User: The target is a bacterial glutaredoxin domain-containing protein.

Target sequence: MPPIDVLILTQDYCGFCEEARAVFQRLTREFPLSIAILDINSPEGQELAARGGVLFPPGVFIGGEPFCYGRPSEQKIRREMERRLSRSP

Starting minibinder: MSILEEVLEALEEMDEDDEDRFNEIMADAAPYARRNEDLEVVMALWYDTYVSGMSTAAVVREVKAELRRLIQ

Reply: All structures and changes in binding described here are computed predictions, unconfirmed by measurement.

User: The first trial is Y50L, in binder helix 3, where Y50 rests against target F16. What happens?

Reply: The modelled interface deteriorates sharply, and no reliable pose emerges. Leucine may be a poor substitute for an aromatic ring beside F16.

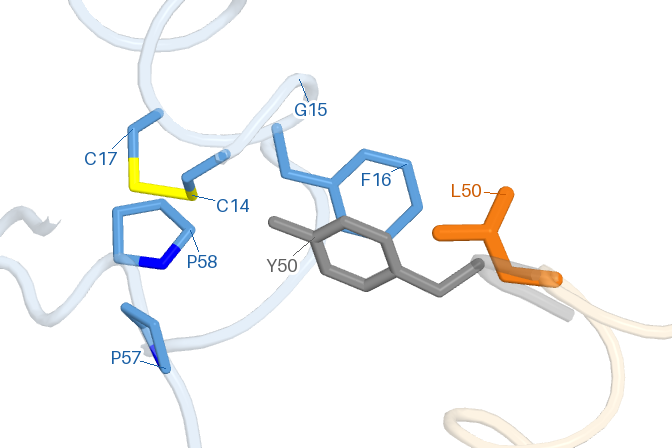
Y50L on the earlier pose near target F16, with the old side chain gray, the new orange and target residues blue. Dashes in these pictures mark polar contacts in a single prediction; a bond that most other predictions lack is treated as absent in the text.

User: What about N23L with Y47I? In helix 2, N23 touches target R71 and S73 and hydrogen-bonds to the P72 backbone. In helix 3, Y47 meets target F56.

Reply: The pair is predicted to bind far worse and cannot be placed confidently. Losing either the polar amide or the ring could be responsible.

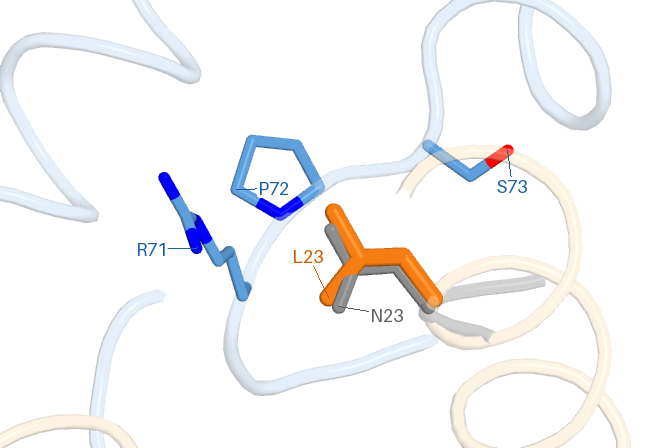
N23L on the earlier pose, beside target R71, P72 and S73.

User: And M43L? This helix 3 methionine grazes target L55, F56 and Y69.

Reply: It is expected to reduce affinity greatly in this background. The pose is uncertain, and such light contacts do not explain the loss.

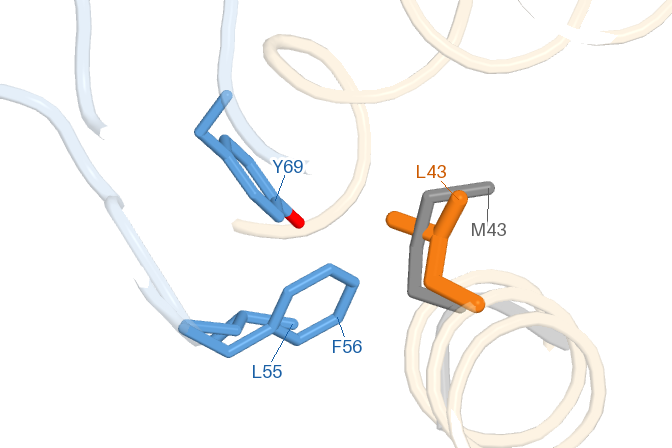
M43L on the earlier pose, near target L55, F56 and Y69.

User: D28R comes with E40D. D28 in helix 2 forms a salt bridge with target K76, and E40 in helix 3 touches target L55.

Reply: Together they are predicted to weaken binding, with no dependable pose. Arginine may repel K76, though its effect is not isolated.

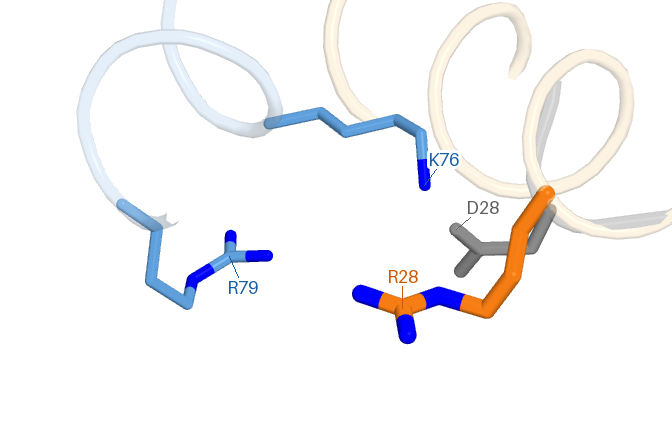
D28R on the earlier pose, facing target K76 and R79.

User: How does Y47R fare, replacing the ring against target F56?

Reply: Here it is predicted to impair binding severely, so the starting design remains the incumbent. No clear pose results; perhaps this version of the interface depends on that ring's packing.

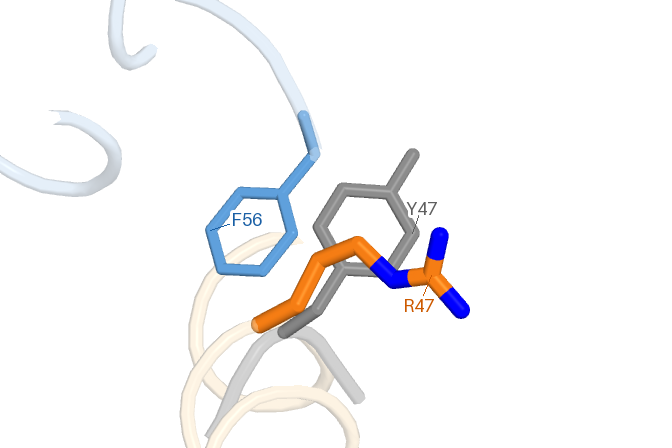
Y47R on the earlier pose, beside target F56.

User: A30G removes a helix 2 methyl group that touches target Y69. What follows?

Reply: The modelled interface improves, and this variant becomes the incumbent. The G30 backbone hydrogen-bonds to target Y69, probably because removing the methyl allows a closer approach.

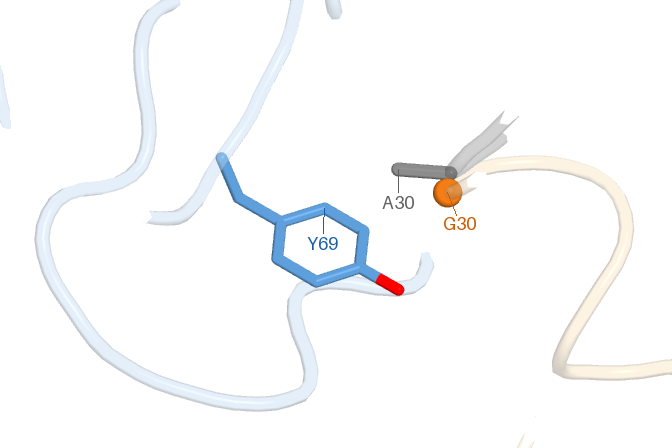
A30G beside target Y69.

User: What of A33M, where the helix 2 alanine brushes target L55 and Y69?

Reply: It is predicted to bind much worse than the incumbent. Its placement is unresolved, but there may be too little room for methionine.

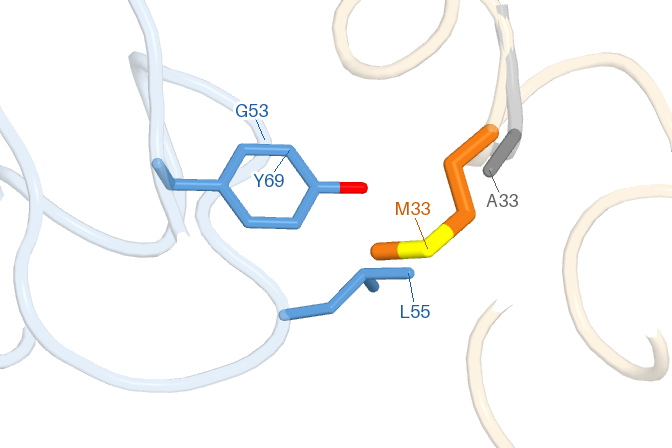
A33M on the earlier pose, near target G53, L55 and Y69.

User: And M43V with Y50E? M43 now lies against target F56 and Y69, while Y50 contacts target F16 and R71, hydrogen-bonding to the latter.

Reply: Expected affinity falls steeply, without a trustworthy pose. Both substitutions plausibly remove packing surface, and their effects cannot be separated.

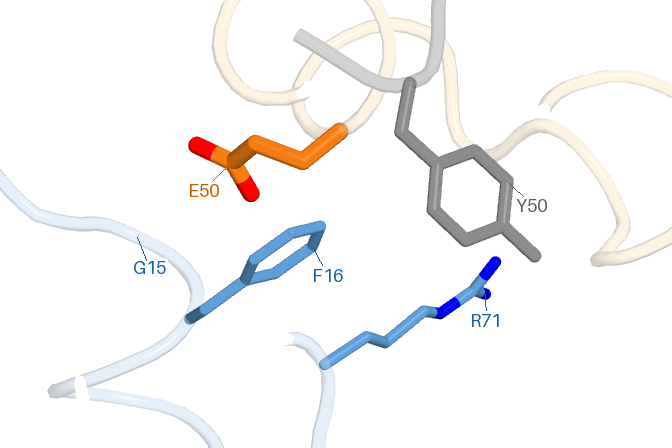
Y50E near target G15, F16 and R71.

User: A44Y enlarges a helix 3 residue with no steady target contact. Does it matter?

Reply: It is predicted to strengthen binding and joins A30G in the incumbent. Y44 nestles against target L55 and F56 and hydrogen-bonds to the L55 backbone, apparently reaching a hydrophobic patch that alanine cannot.

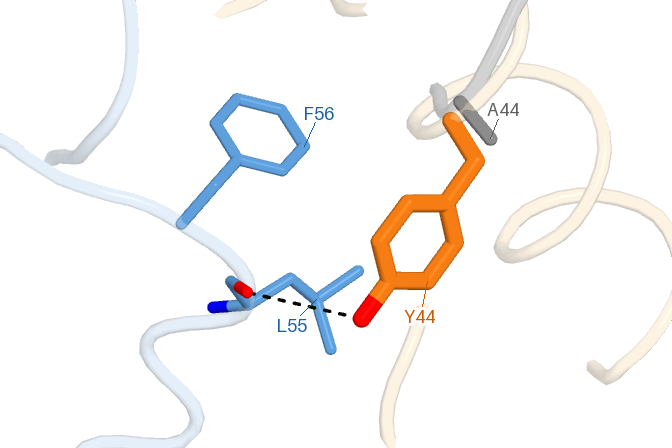
A44Y beside target L55 and F56.

User: Y44F alters that same tyrosine, together with E40F, where the glutamate now only skims target L55.

Reply: The modelled interface deteriorates badly, leaving the pose in doubt. Phenylalanine lacks tyrosine's hydrogen-bonding hydroxyl, but a bulky ring at binder position 40 could equally be the cause.

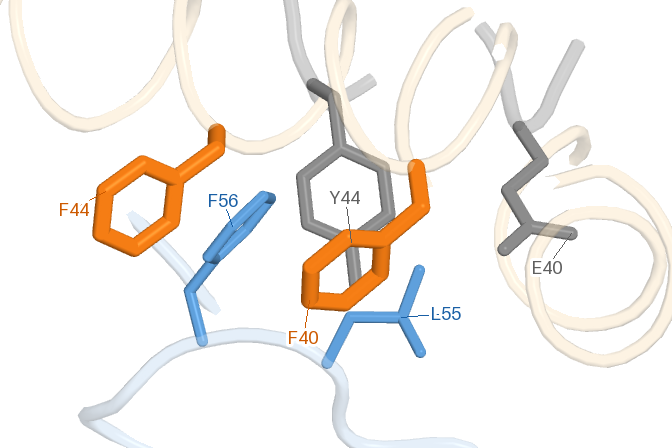
Y44F and E40F near target L55 and F56.

User: What about A27N with M43L? A27 in helix 2 touches target K76, and M43 sits against target L55, F56 and Y69.

Reply: The pair is expected to enhance affinity, and both are carried forward. N27 contacts target C68 and K76 and hydrogen-bonds to the R71 and S73 backbone. L43 retains target L55 and F56. Binder E40 regains its packing, while N23 loses its bond to target P72. Since M43L alone fares poorly in the starting design, the asparagine's bonds are the likelier source of the gain, though the background also differs.

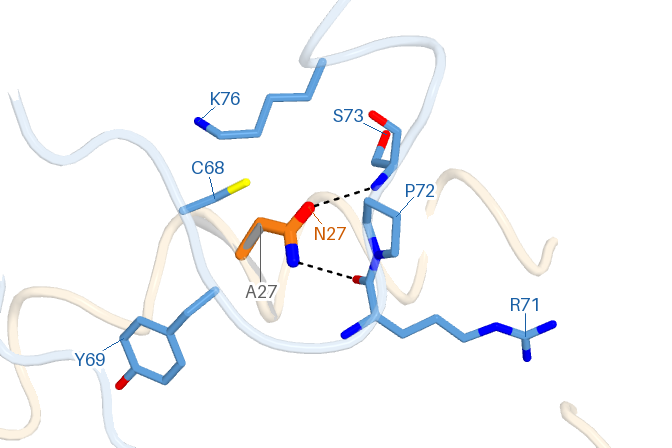
A27N among target C68, R71, S73 and K76.

User: E24D and D28Y change two helix 2 acids that form salt bridges with target R79 and K76, respectively. The result?

Reply: This variant is predicted to bind far worse, and its position is unsettled. Disturbing both charge pairs is a plausible reason.

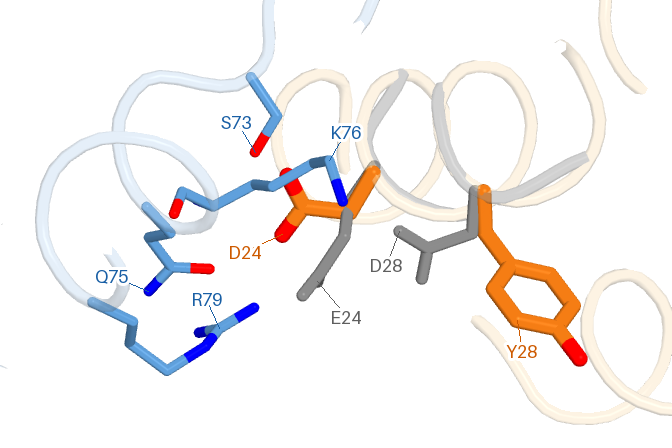
E24D and D28Y on the earlier pose, near target K76 and R79.

User: And E24D alone, changing just the partner of target R79?

Reply: That too is predicted to weaken binding greatly. D24 loses the bridge and scarcely reaches target K76. Binder D20 loses backbone-mediated bonds to target S73 and Q75, and E40 no longer packs against target L55. The charge is unchanged, so side-chain reach probably matters.

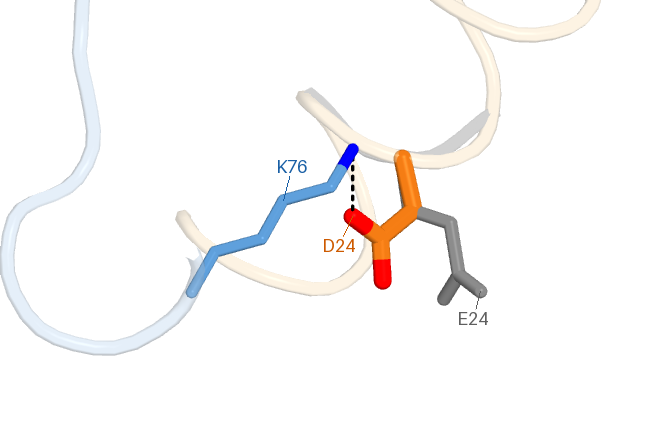
E24D near target K76, with the old binder laid onto the new pose.

User: How about L43K with W46R? L43 touches target L55 and F56, and W46, also in helix 3, lies against target F56, G70 and R71.

Reply: A large drop in affinity is expected, with no credible pose. Two positive charges probably suit this hydrophobic patch poorly, especially near target R71, though neither is tested alone.

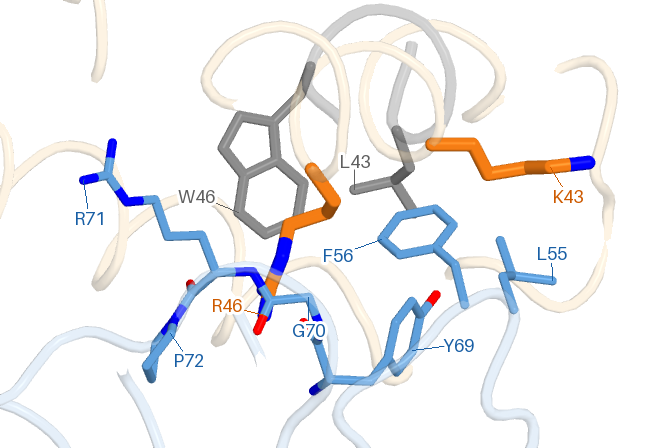
W46R and L43K on the earlier pose, near target L55, F56 and R71.

User: G30W replaces the glycine whose backbone bonds to target Y69. What happens?

Reply: It is predicted to impair binding heavily. W30 contacts target V54, L55, F56, Y69 and G70 and bonds to the G53 backbone, and binder N23 and P31 gain contacts too. However, the bond to Y69 disappears, binder N27 loses its bond to target S73, and binder L43 and W46 lose their packing against target F56. The bulky ring seems to displace more valuable interactions than it adds.

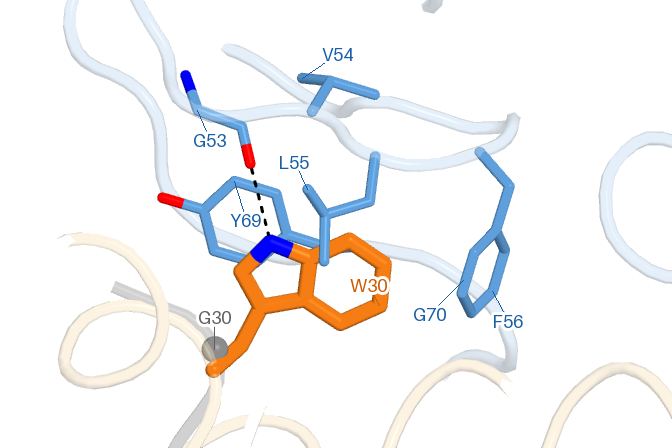
G30W among target G53, L55, F56 and Y69.

User: And D20L with D28M? In helix 2, D20 touches target S73 and Q75 and hydrogen-bonds to S73 and the E74 and Q75 backbone. D28 pairs with target K76.

Reply: The modelled interface deteriorates greatly, and no firm placement is found. Neither hydrophobic side chain can reproduce those polar interactions, so either may contribute.

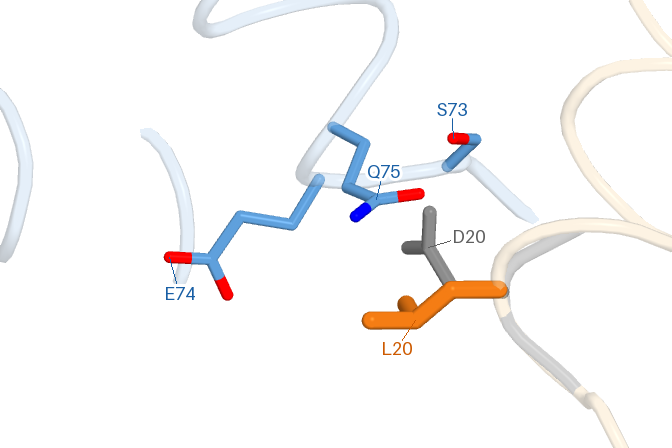
D20L on the earlier pose, beside target S73, E74 and Q75.

User: What of Y47R with V51Q? Y47 now contacts target F16, F56 and G70 and bonds to the P57 backbone. V51, in helix 3, touches target F16.

Reply: The pair is predicted to improve binding and becomes the incumbent. R47 lies against target F16 and F56, while Q51 grazes target G15. Binder W46 gains packing with target F16, as does N23 with target P72. Binder E19 loses packing with target R71, and Y44 its bond to target L55. Arginine may interact favorably with the two aromatic rings, but given its poor result alone, it apparently needs V51Q or the intervening substitutions.

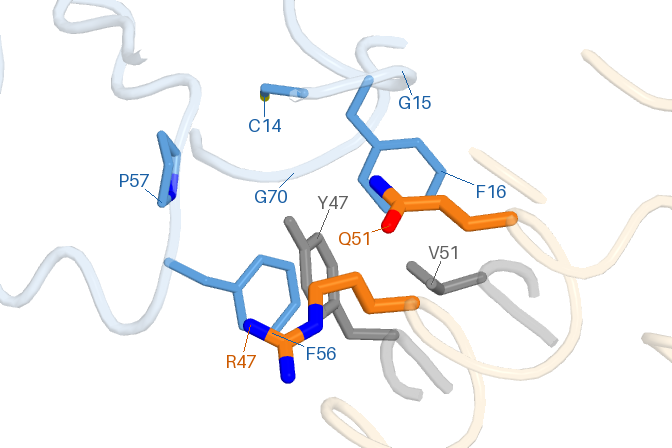
Y47R and V51Q near target G15, F16 and F56.

User: Which design ranks highest overall?

Reply: The one carrying A27N, A30G, M43L, A44Y, Y47R and V51Q. It has a confidently modelled interface and is predicted to bind far better than the start.

Its sequence: MSILEEVLEALEEMDEDDEDRFNEIMNDAGPYARRNEDLEVVLYLWRDTYQSGMSTAAVVREVKAELRRLIQ

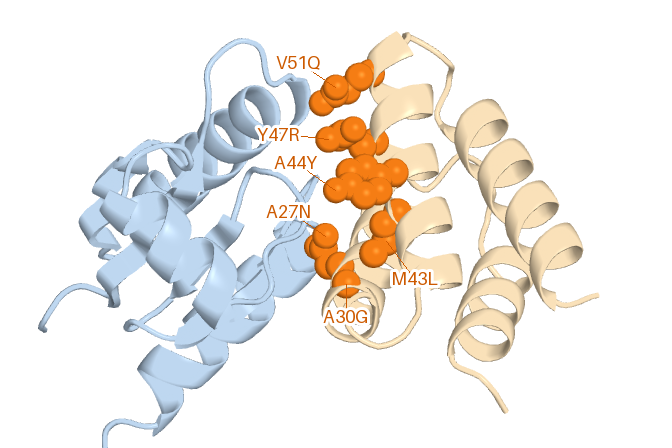
The whole final complex, with the target pale blue, the binder pale orange and side chains differing from the start as orange spheres.

User: What does this target want from a binder?

Reply: The predictions favor a polar helix 2. Acids at binder positions 19, 24 and 28 pair with target R71, R79 and K76, respectively, with glutamate's length preferred at 24. Binder D20 and N27 hydrogen-bond to the target backbone around S73, N23 packs alongside, and glycine at 30 sits close to target Y69.

On helix 3, they favor broad packing: binder E40, L43 and Y44 cover target L55, while binder W46 and Y50 meet target F16 and R71. Target F56 lies against binder positions 43, 44, 46 and 47.

They disfavor bulk at binder positions 30 and 33, shortening E24 and removing the Y50 ring. Paired substitutions also caution against hydrophobic replacements for the helix 2 acids and positive charges at 43 and 46. L43 and R47 are favored only in combination with other changes, so each needs judging alongside its neighbors.